The surface covered by this nanobody lay on the aspartate carbamoyltransferase regulatory chain of Methanosphaerula palustris. It consisted of strands bearing both hydrophobic and charged side chains, bordered by loops that included a stretch near the N-terminus.

Target sequence: MTDEGLTEGLLISPIRNGTVIDHIKGGEGLNVLRILGLTGTCTVSLSVATNVTSRQMGRKDIVKIENRELLKEEVDRIALIAPQSSINIIREFRVFDKKGVDIPNQICGVIRCPNPGCITNTNEPVTSRFTIQQSGLRCHYCDWLITKDIASHII

Starting nanobody: DVQLVESGGGLVQPGGSLRLSCAASGFTINDYYMGWFRQAPGKEREFIGAIEARSDSTFYAVSVKGRFTISRDNSKNTLYLQMNSLRPEDTAVYYCAATYYDDSHLGWFDYWGQGTLVTVSS

Predicted starting complex, target first:
Amino acid sequence: MTDEGLTEGLLISPIRNGTVIDHIKGGEGLNVLRILGLTGTCTVSLSVATNVTSRQMGRKDIVKIENRELLKEEVDRIALIAPQSSINIIREFRVFDKKGVDIPNQICGVIRCPNPGCITNTNEPVTSRFTIQQSGLRCHYCDWLITKDIASHII
Amino acid sequence: DVQLVESGGGLVQPGGSLRLSCAASGFTINDYYMGWFRQAPGKEREFIGAIEARSDSTFYAVSVKGRFTISRDNSKNTLYLQMNSLRPEDTAVYYCAATYYDDSHLGWFDYWGQGTLVTVSS
């Protein structure tokens, strides 16, 4: 007799409250965690599903953050590396709010300037600041332009 | 027009058994990730377990594992929760819930029933 109802033990549990970031281009999920500052020691429950089949984009990554609703400023950082992402705010196991990401005009304290001579790369307490332009990320202090591989510059 | 209707709740003694039904209309339950939840008075809603779309794979919360079994009957478009070895702490309103299975389970449910009360007491 086969018991079709027995647990497999490895299915992903529902999220009571938190944030689910869907439609991350495959391979970018860990970079999304880095740009959110959610690497290293973490006080919230996180999970990343990588290389998931997606009808919309072929392959995607999914980031699930329990017990933390991301702020607009945090969500918009994601646009730098995964602009097609969908942000789902979950309350009581239901989607409370769903939103896309918007490319901000400026970003602070998230991207390291690649210019070794920049004041933000010294012992001075100066936070990095970039203006986001069509051509790339332009450093506020030394005018250096980052045009590619933005994820390699995440602080 | 999607609806989920639970039935089969009632009063049962500790150690007893009860089977809940969740009749679905407006969709084919085999295409949906289906789950059971419960909410005791004054407590937060608790996830009990789920069954995958188009599969017999199930997952259970630790609090009910080994005592509860989820199944579905596609011919009746009905989800079941078999509850055995019931305890007073299992007293709650029980809800079934569903979400369309797209590419992967994302951790929430879009459709909910109105609930059925289970009381376990001597």

Residues are numbered sequentially along each chain, not by an antibody scheme. Every structure and every effect on binding described here was computed, and none was measured.

The first candidate, T58Y+H105D, changed Thr58 in CDR2, which had no stable contact, and His105 in CDR3, whose backbone hydrogen-bonded to target Lys64. The modelled interface deteriorated. Tyr58 lay along target Met1 to Leu6, and Asp105 kept the backbone bond, but the nanobody shifted and its Asp103 lost contacts with target Thr53 to Arg55. Those losses may have outweighed the gains.

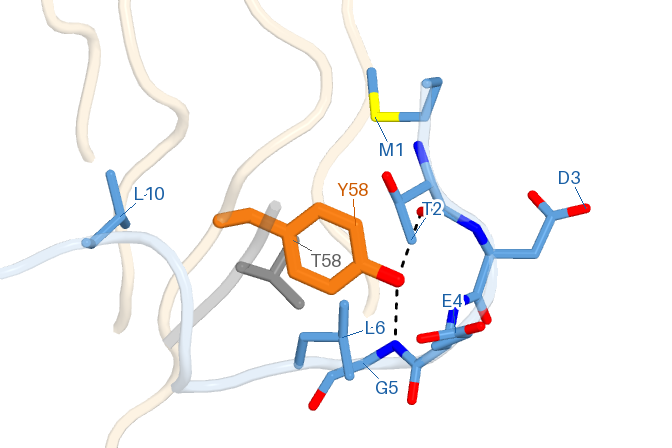
T58Y beside target Met1 to Leu6, with the old side chain gray, the new one orange and target residues blue. Dashes in these pictures mark polar contacts in a single prediction; a bond that most other predictions lack is treated as absent in the text.

F109R replaced a CDR3 phenylalanine that rested on target Pro14 and shared a backbone hydrogen bond with target Phe93. The swap was predicted to weaken binding severely. The nanobody could no longer be placed reliably, suggesting that a flexible, charged side chain was a poor substitute for the ring.

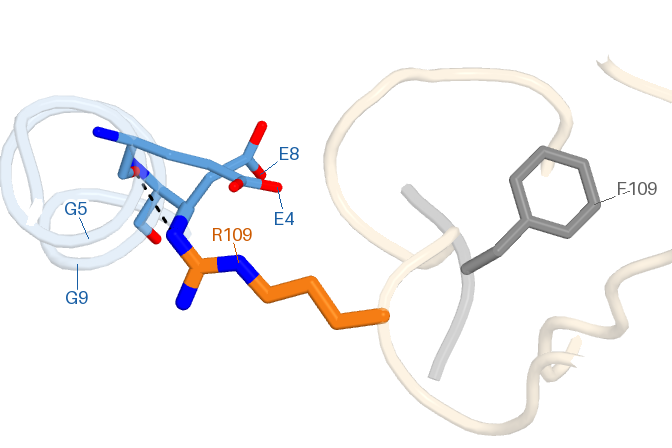
F109R near target Glu4, Gly5, Glu8 and Gly9, with the old binder laid onto the new pose.

In F59I+D103N, the outgoing CDR2 phenylalanine touched target Ser13, and the CDR3 aspartate touched target Thr53 to Arg55. Predicted binding hardly changed. In a shifted pose, Ile59 met target Ile12 and Asn103 had no lasting partner. New hydrogen bonds from binder Tyr33 and Tyr100 may have compensated.

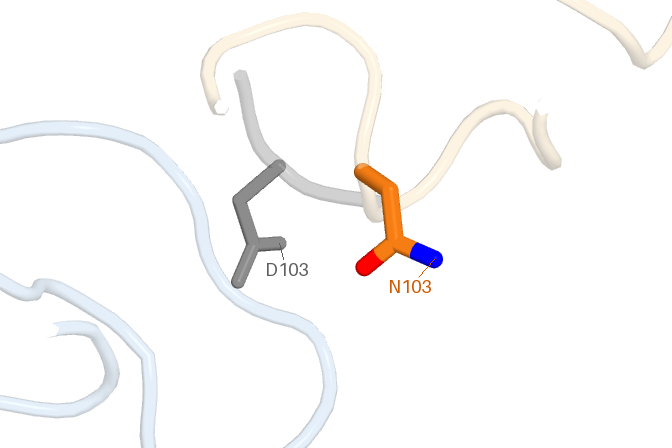
D103N, with the old binder laid onto the new pose and no target residue close enough to draw.

Y33L+W108Y altered Tyr33 in CDR1, which had no regular partner, and Trp108 in CDR3, which covered target Val20, Asn88, Ile90, Arg94 and Val95. The modelled interface improved, and this candidate became the parent sequence for further swaps. The pose shifted, Leu33 reached target Ile12, and Tyr108 retained all of the tryptophan's partners except Arg94. A smaller ring may have suited this largely hydrophobic patch, although neither swap was tested alone.

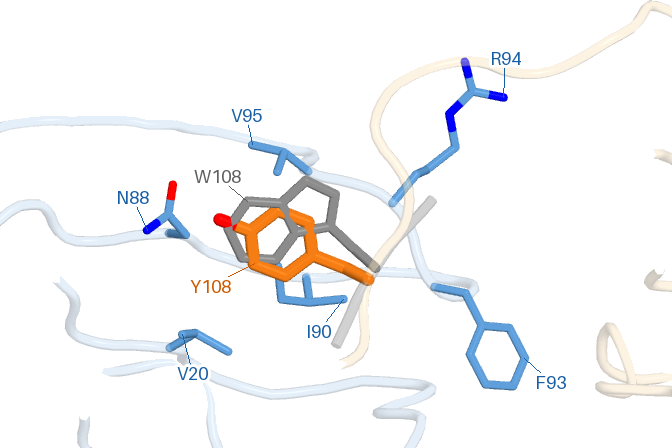
W108Y among target Val20, Asn88, Ile90 and Val95.

S104A+H105P changed neighbours in CDR3. Ser104 had no persistent contact, while His105 now touched target Ile62 as well as bonding to Lys64. The pair was predicted to strengthen binding and was carried forward. Ala104 gained no stable partner, Pro105 preserved the backbone bond, and binder Asp103 formed a salt bridge with target Arg55. Proline restricts the backbone, so the pair may have favored a useful loop shape.

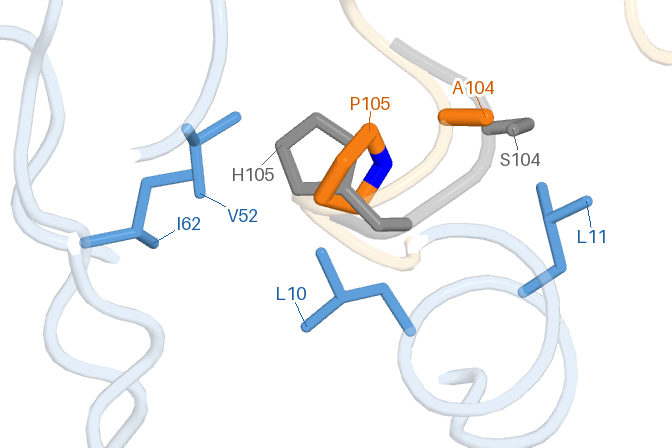
S104A+H105P near target Leu10, Leu11, Val52 and Ile62.

P105F put an aromatic ring in place of that proline, whose only contact was the backbone bond to target Lys64. The modelled interface was about as good as before, and proline stayed. Phe105 kept the bond and added packing against target Val52 and Ile62, perhaps offset by the loss of binder Asp103's salt bridge.

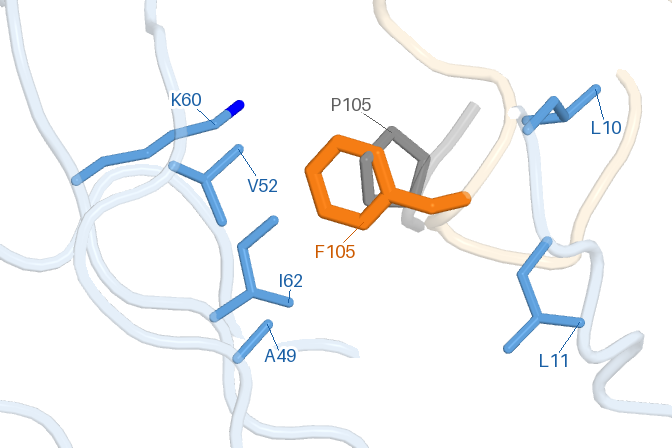
P105F near target Val52, Lys60 and Ile62.

E52A+L106K replaced Glu52 in CDR2, which grazed target Leu11, and Leu106 in CDR3, which lay against target Val20, Asp22 and Ile62. The modelled interface deteriorated sharply. Lys106 made a salt bridge with Asp22 but approached target Lys60 and Lys98, and the shifted pose separated binder Arg45 from target Glu92. Charge repulsion and lost packing may have contributed, though the effect of E52A could not be separated out.

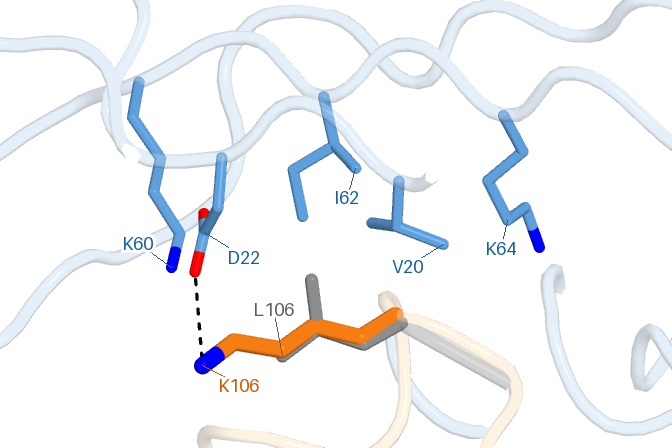
L106K among target Val20, Asp22, Lys60, Ile62 and Lys64.

L33Y+P105E changed Leu33, which lacked a stable contact in this comparison, and Pro105, with its backbone bond to target Lys64. Together the swaps were predicted to weaken binding. Tyr33 engaged target Leu10 to Ile12, and Glu105 kept the bond while touching target Val52. Binder Glu44 lost its packing on target Arg16, but the contacts did not clearly explain the decline.

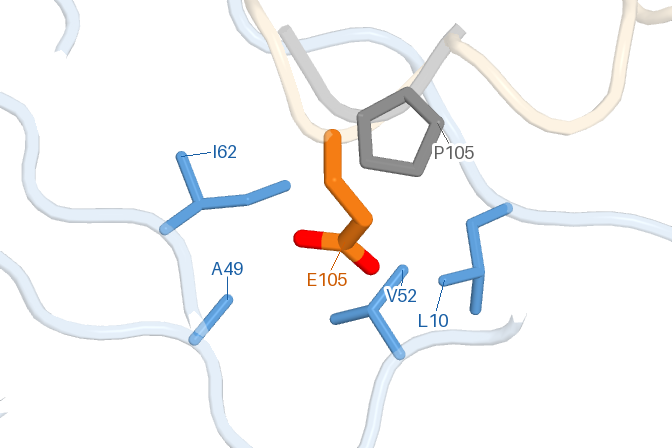
P105E near target Leu10, Ala49, Val52 and Ile62.

T99I exchanged a CDR3 threonine that had no sustained contact with the target. The modelled interface improved, and Ile99 joined the parent sequence. It made no sustained contact either, so direct packing offered no explanation. A more hydrophobic side chain might have supported the loop from within.

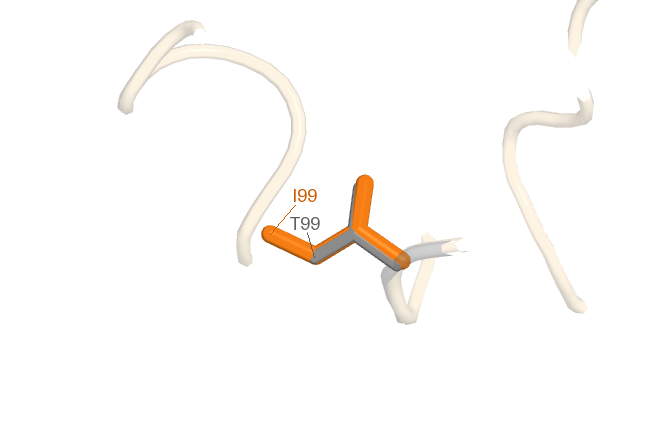
T99I, with no target residue close enough to draw.

L106V shortened the leucine lying against target Asp22 and Ile62. Predicted binding held level, and leucine was retained. Val106 settled against target Val20 instead, suggesting that a smaller aliphatic group could find comparable packing.

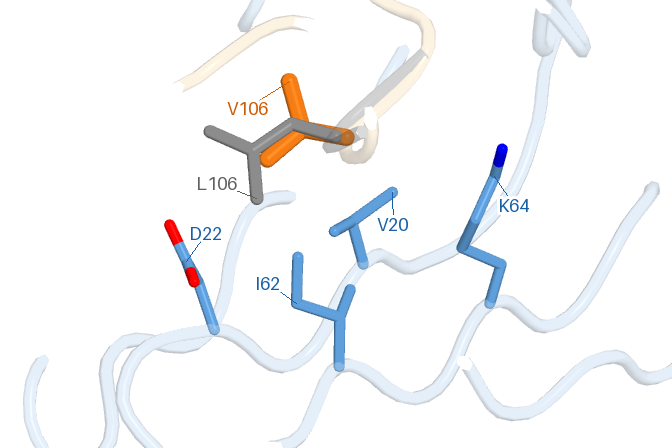
L106V among target Val20, Asp22, Ile62 and Lys64.

L106N put a polar amide in place of the same leucine beside target Asp22 and Ile62. The modelled interface probably deteriorated. Asn106 touched target Val20 and hydrogen-bonded to Asp22, a bond that may not have repaid the cost of taking the amide out of water.

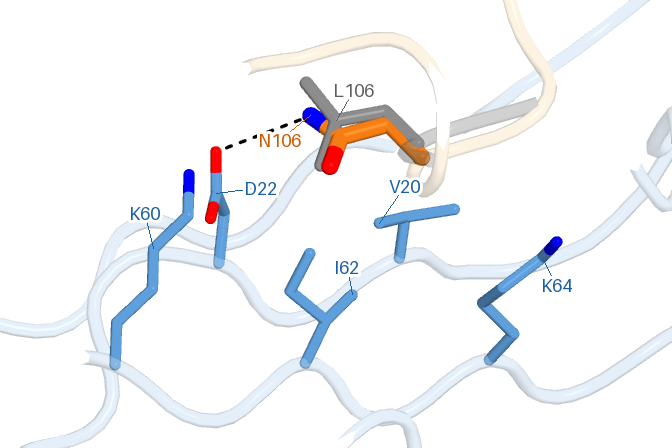
L106N among target Val20, Asp22, Lys60 and Ile62.

E52Q+Y100D changed Glu52, in glancing contact with target Leu11, and CDR3 Tyr100, which leaned on target Arg55. The predicted effect on binding was negligible, and neither swap was kept. Gln52 bonded to the backbone of target Gly9, and Asp100 formed a salt bridge with Arg55. Losses elsewhere, including the bond from binder Pro105 to target Lys64, may have cancelled these gains.

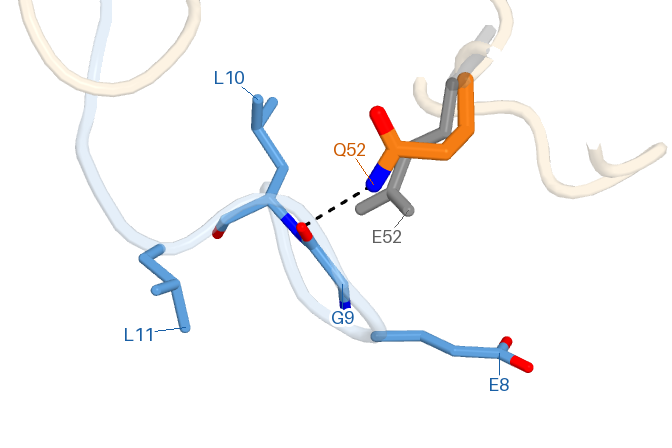
E52Q beside target Glu8 to Leu11.

L106R+G107S replaced the leucine on target Asp22 and Ile62 and the adjacent glycine, whose backbone paired with that of target Ile15. The modelled interface neither improved nor deteriorated appreciably, so the parent sequence stood. Arg106 formed a salt bridge with Asp22 near the like charges of target Arg55 and Lys60. Ser107 kept the backbone pairing and hydrogen-bonded to target Lys64. A positive charge at 106 was thus tolerable in this setting, possibly with help from the serine.

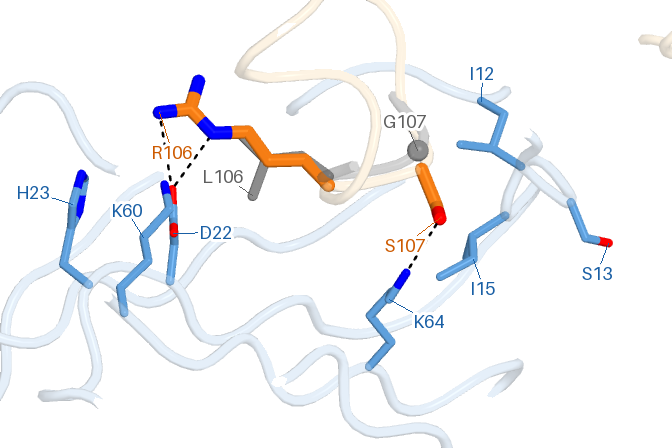
L106R+G107S near target Ile15, Asp22, Lys60 and Lys64.

A104L enlarged a CDR3 alanine that only brushed target Ile12. This single swap was predicted to weaken binding greatly. Leu104 reached target Thr7 and Val52, but the pose moved, breaking the salt bridge from binder Asp102 to target Arg55 and parting binder Phe59 from target Leu10. The parent pose apparently had little room for the extra bulk.

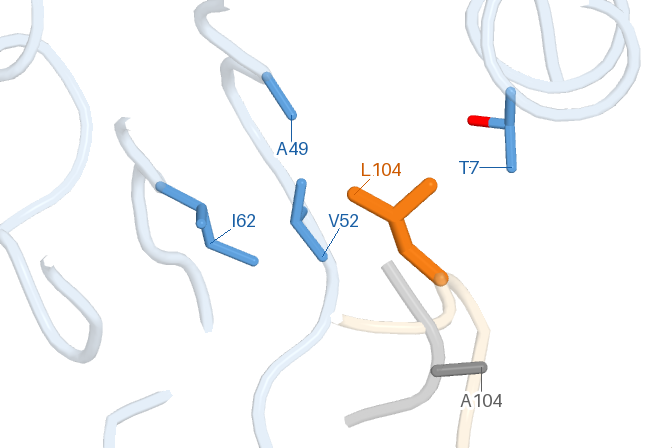
A104L near target Thr7, Ala49, Val52 and Ile62, with the old binder laid onto the new pose.

F59L removed the CDR2 ring that by then lay across target Gly9, Leu10 and Leu11. Binding was predicted to stay much the same, and phenylalanine remained. Leu59 contacted target Asp3, Leu6, Thr7 and Ile12, suggesting that the target's N-terminal stretch could adapt to different hydrophobic side chains.

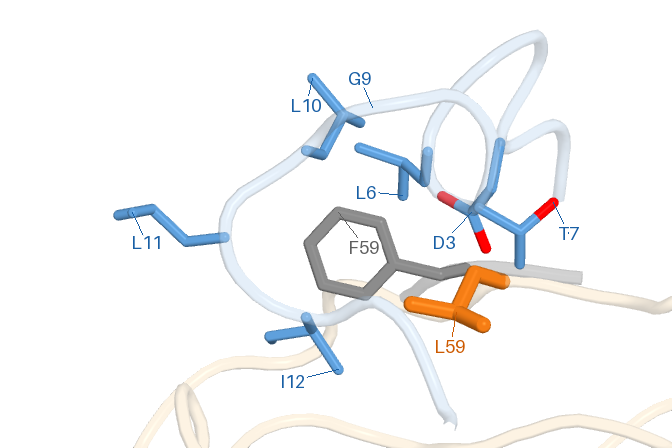
F59L beside target Asp3, Leu6, Thr7 and Gly9 to Ile12.

P105L+G107M changed two CDR3 residues whose backbones bonded to target Lys64 and Ile15, respectively. A large deterioration of the modelled interface followed. Both bonds survived, Leu105 touched target Val52, and Met107 pressed against target Leu10, Leu11, Ser13, Pro14 and Lys64. However, the nanobody moved and its Arg45 lost target Glu92. Since position 105 had accepted phenylalanine, bulk at 107 seemed the likelier cause, though it was not isolated.

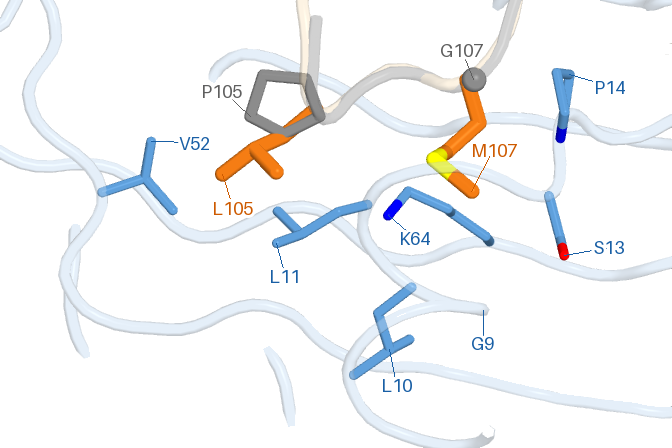
P105L+G107M near target Leu10, Leu11, Ser13, Pro14, Val52 and Lys64.

D102E+P105E lengthened the CDR3 aspartate that formed a salt bridge with target Arg55 and replaced the proline bonded to target Lys64. Predicted binding was essentially unchanged, and the swaps were not adopted. Glu102 only grazed Arg55, while Glu105 maintained the backbone bond. Glutamate at 105 therefore seemed tolerable, so it may not by itself explain the decline with L33Y+P105E.

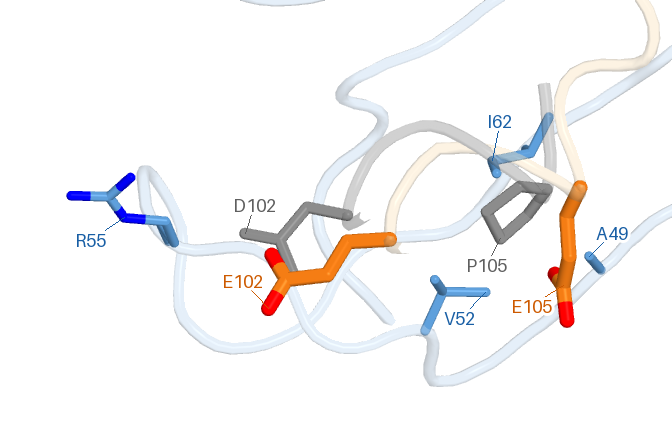
D102E+P105E near target Ala49, Val52, Arg55 and Ile62.

The best design carried Y33L+T99I+S104A+H105P+W108Y. Its interface was modelled with confidence, and it was predicted to bind far better than the starting nanobody.

Final sequence: DVQLVESGGGLVQPGGSLRLSCAASGFTINDYLMGWFRQAPGKEREFIGAIEARSDSTFYAVSVKGRFTISRDNSKNTLYLQMNSLRPEDTAVYYCAAIYYDDAPLGYFDYWGQGTLVTVSS

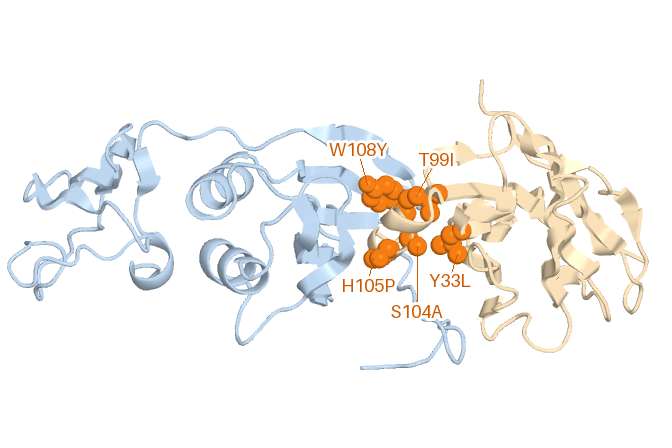
The whole final complex, with the target pale blue, the binder pale orange and the side chains that differ from the start as orange spheres.

The predictions favored an interface carried by CDR3 and the framework. In CDR3, this meant tyrosine at 108 over target Val20, Ile90 and Val95, phenylalanine at 109, and leucine or valine at 106. Backbone hydrogen bonds tied binder positions 105, 107 and 109 to target Lys64, Ile15 and Phe93, while binder Asp102 and Asp103 paired with target Arg55. In the framework, which was never varied, Phe37, Arg45, Phe47 and Trp112 surrounded target Phe93, and Glu44 paired with target Arg16.

Small residues were favored at binder positions 104 and 107, as was isoleucine at 99. Leu33 and Pro105 each arrived as half of a favorable pair, and position 105 accepted several side chains. The predictions argued against arginine at 109, leucine at 104, probably asparagine at 106, and the pairs containing Lys106 or Met107. Added contacts with the target's N-terminal stretch were not a reliable route to stronger predicted binding.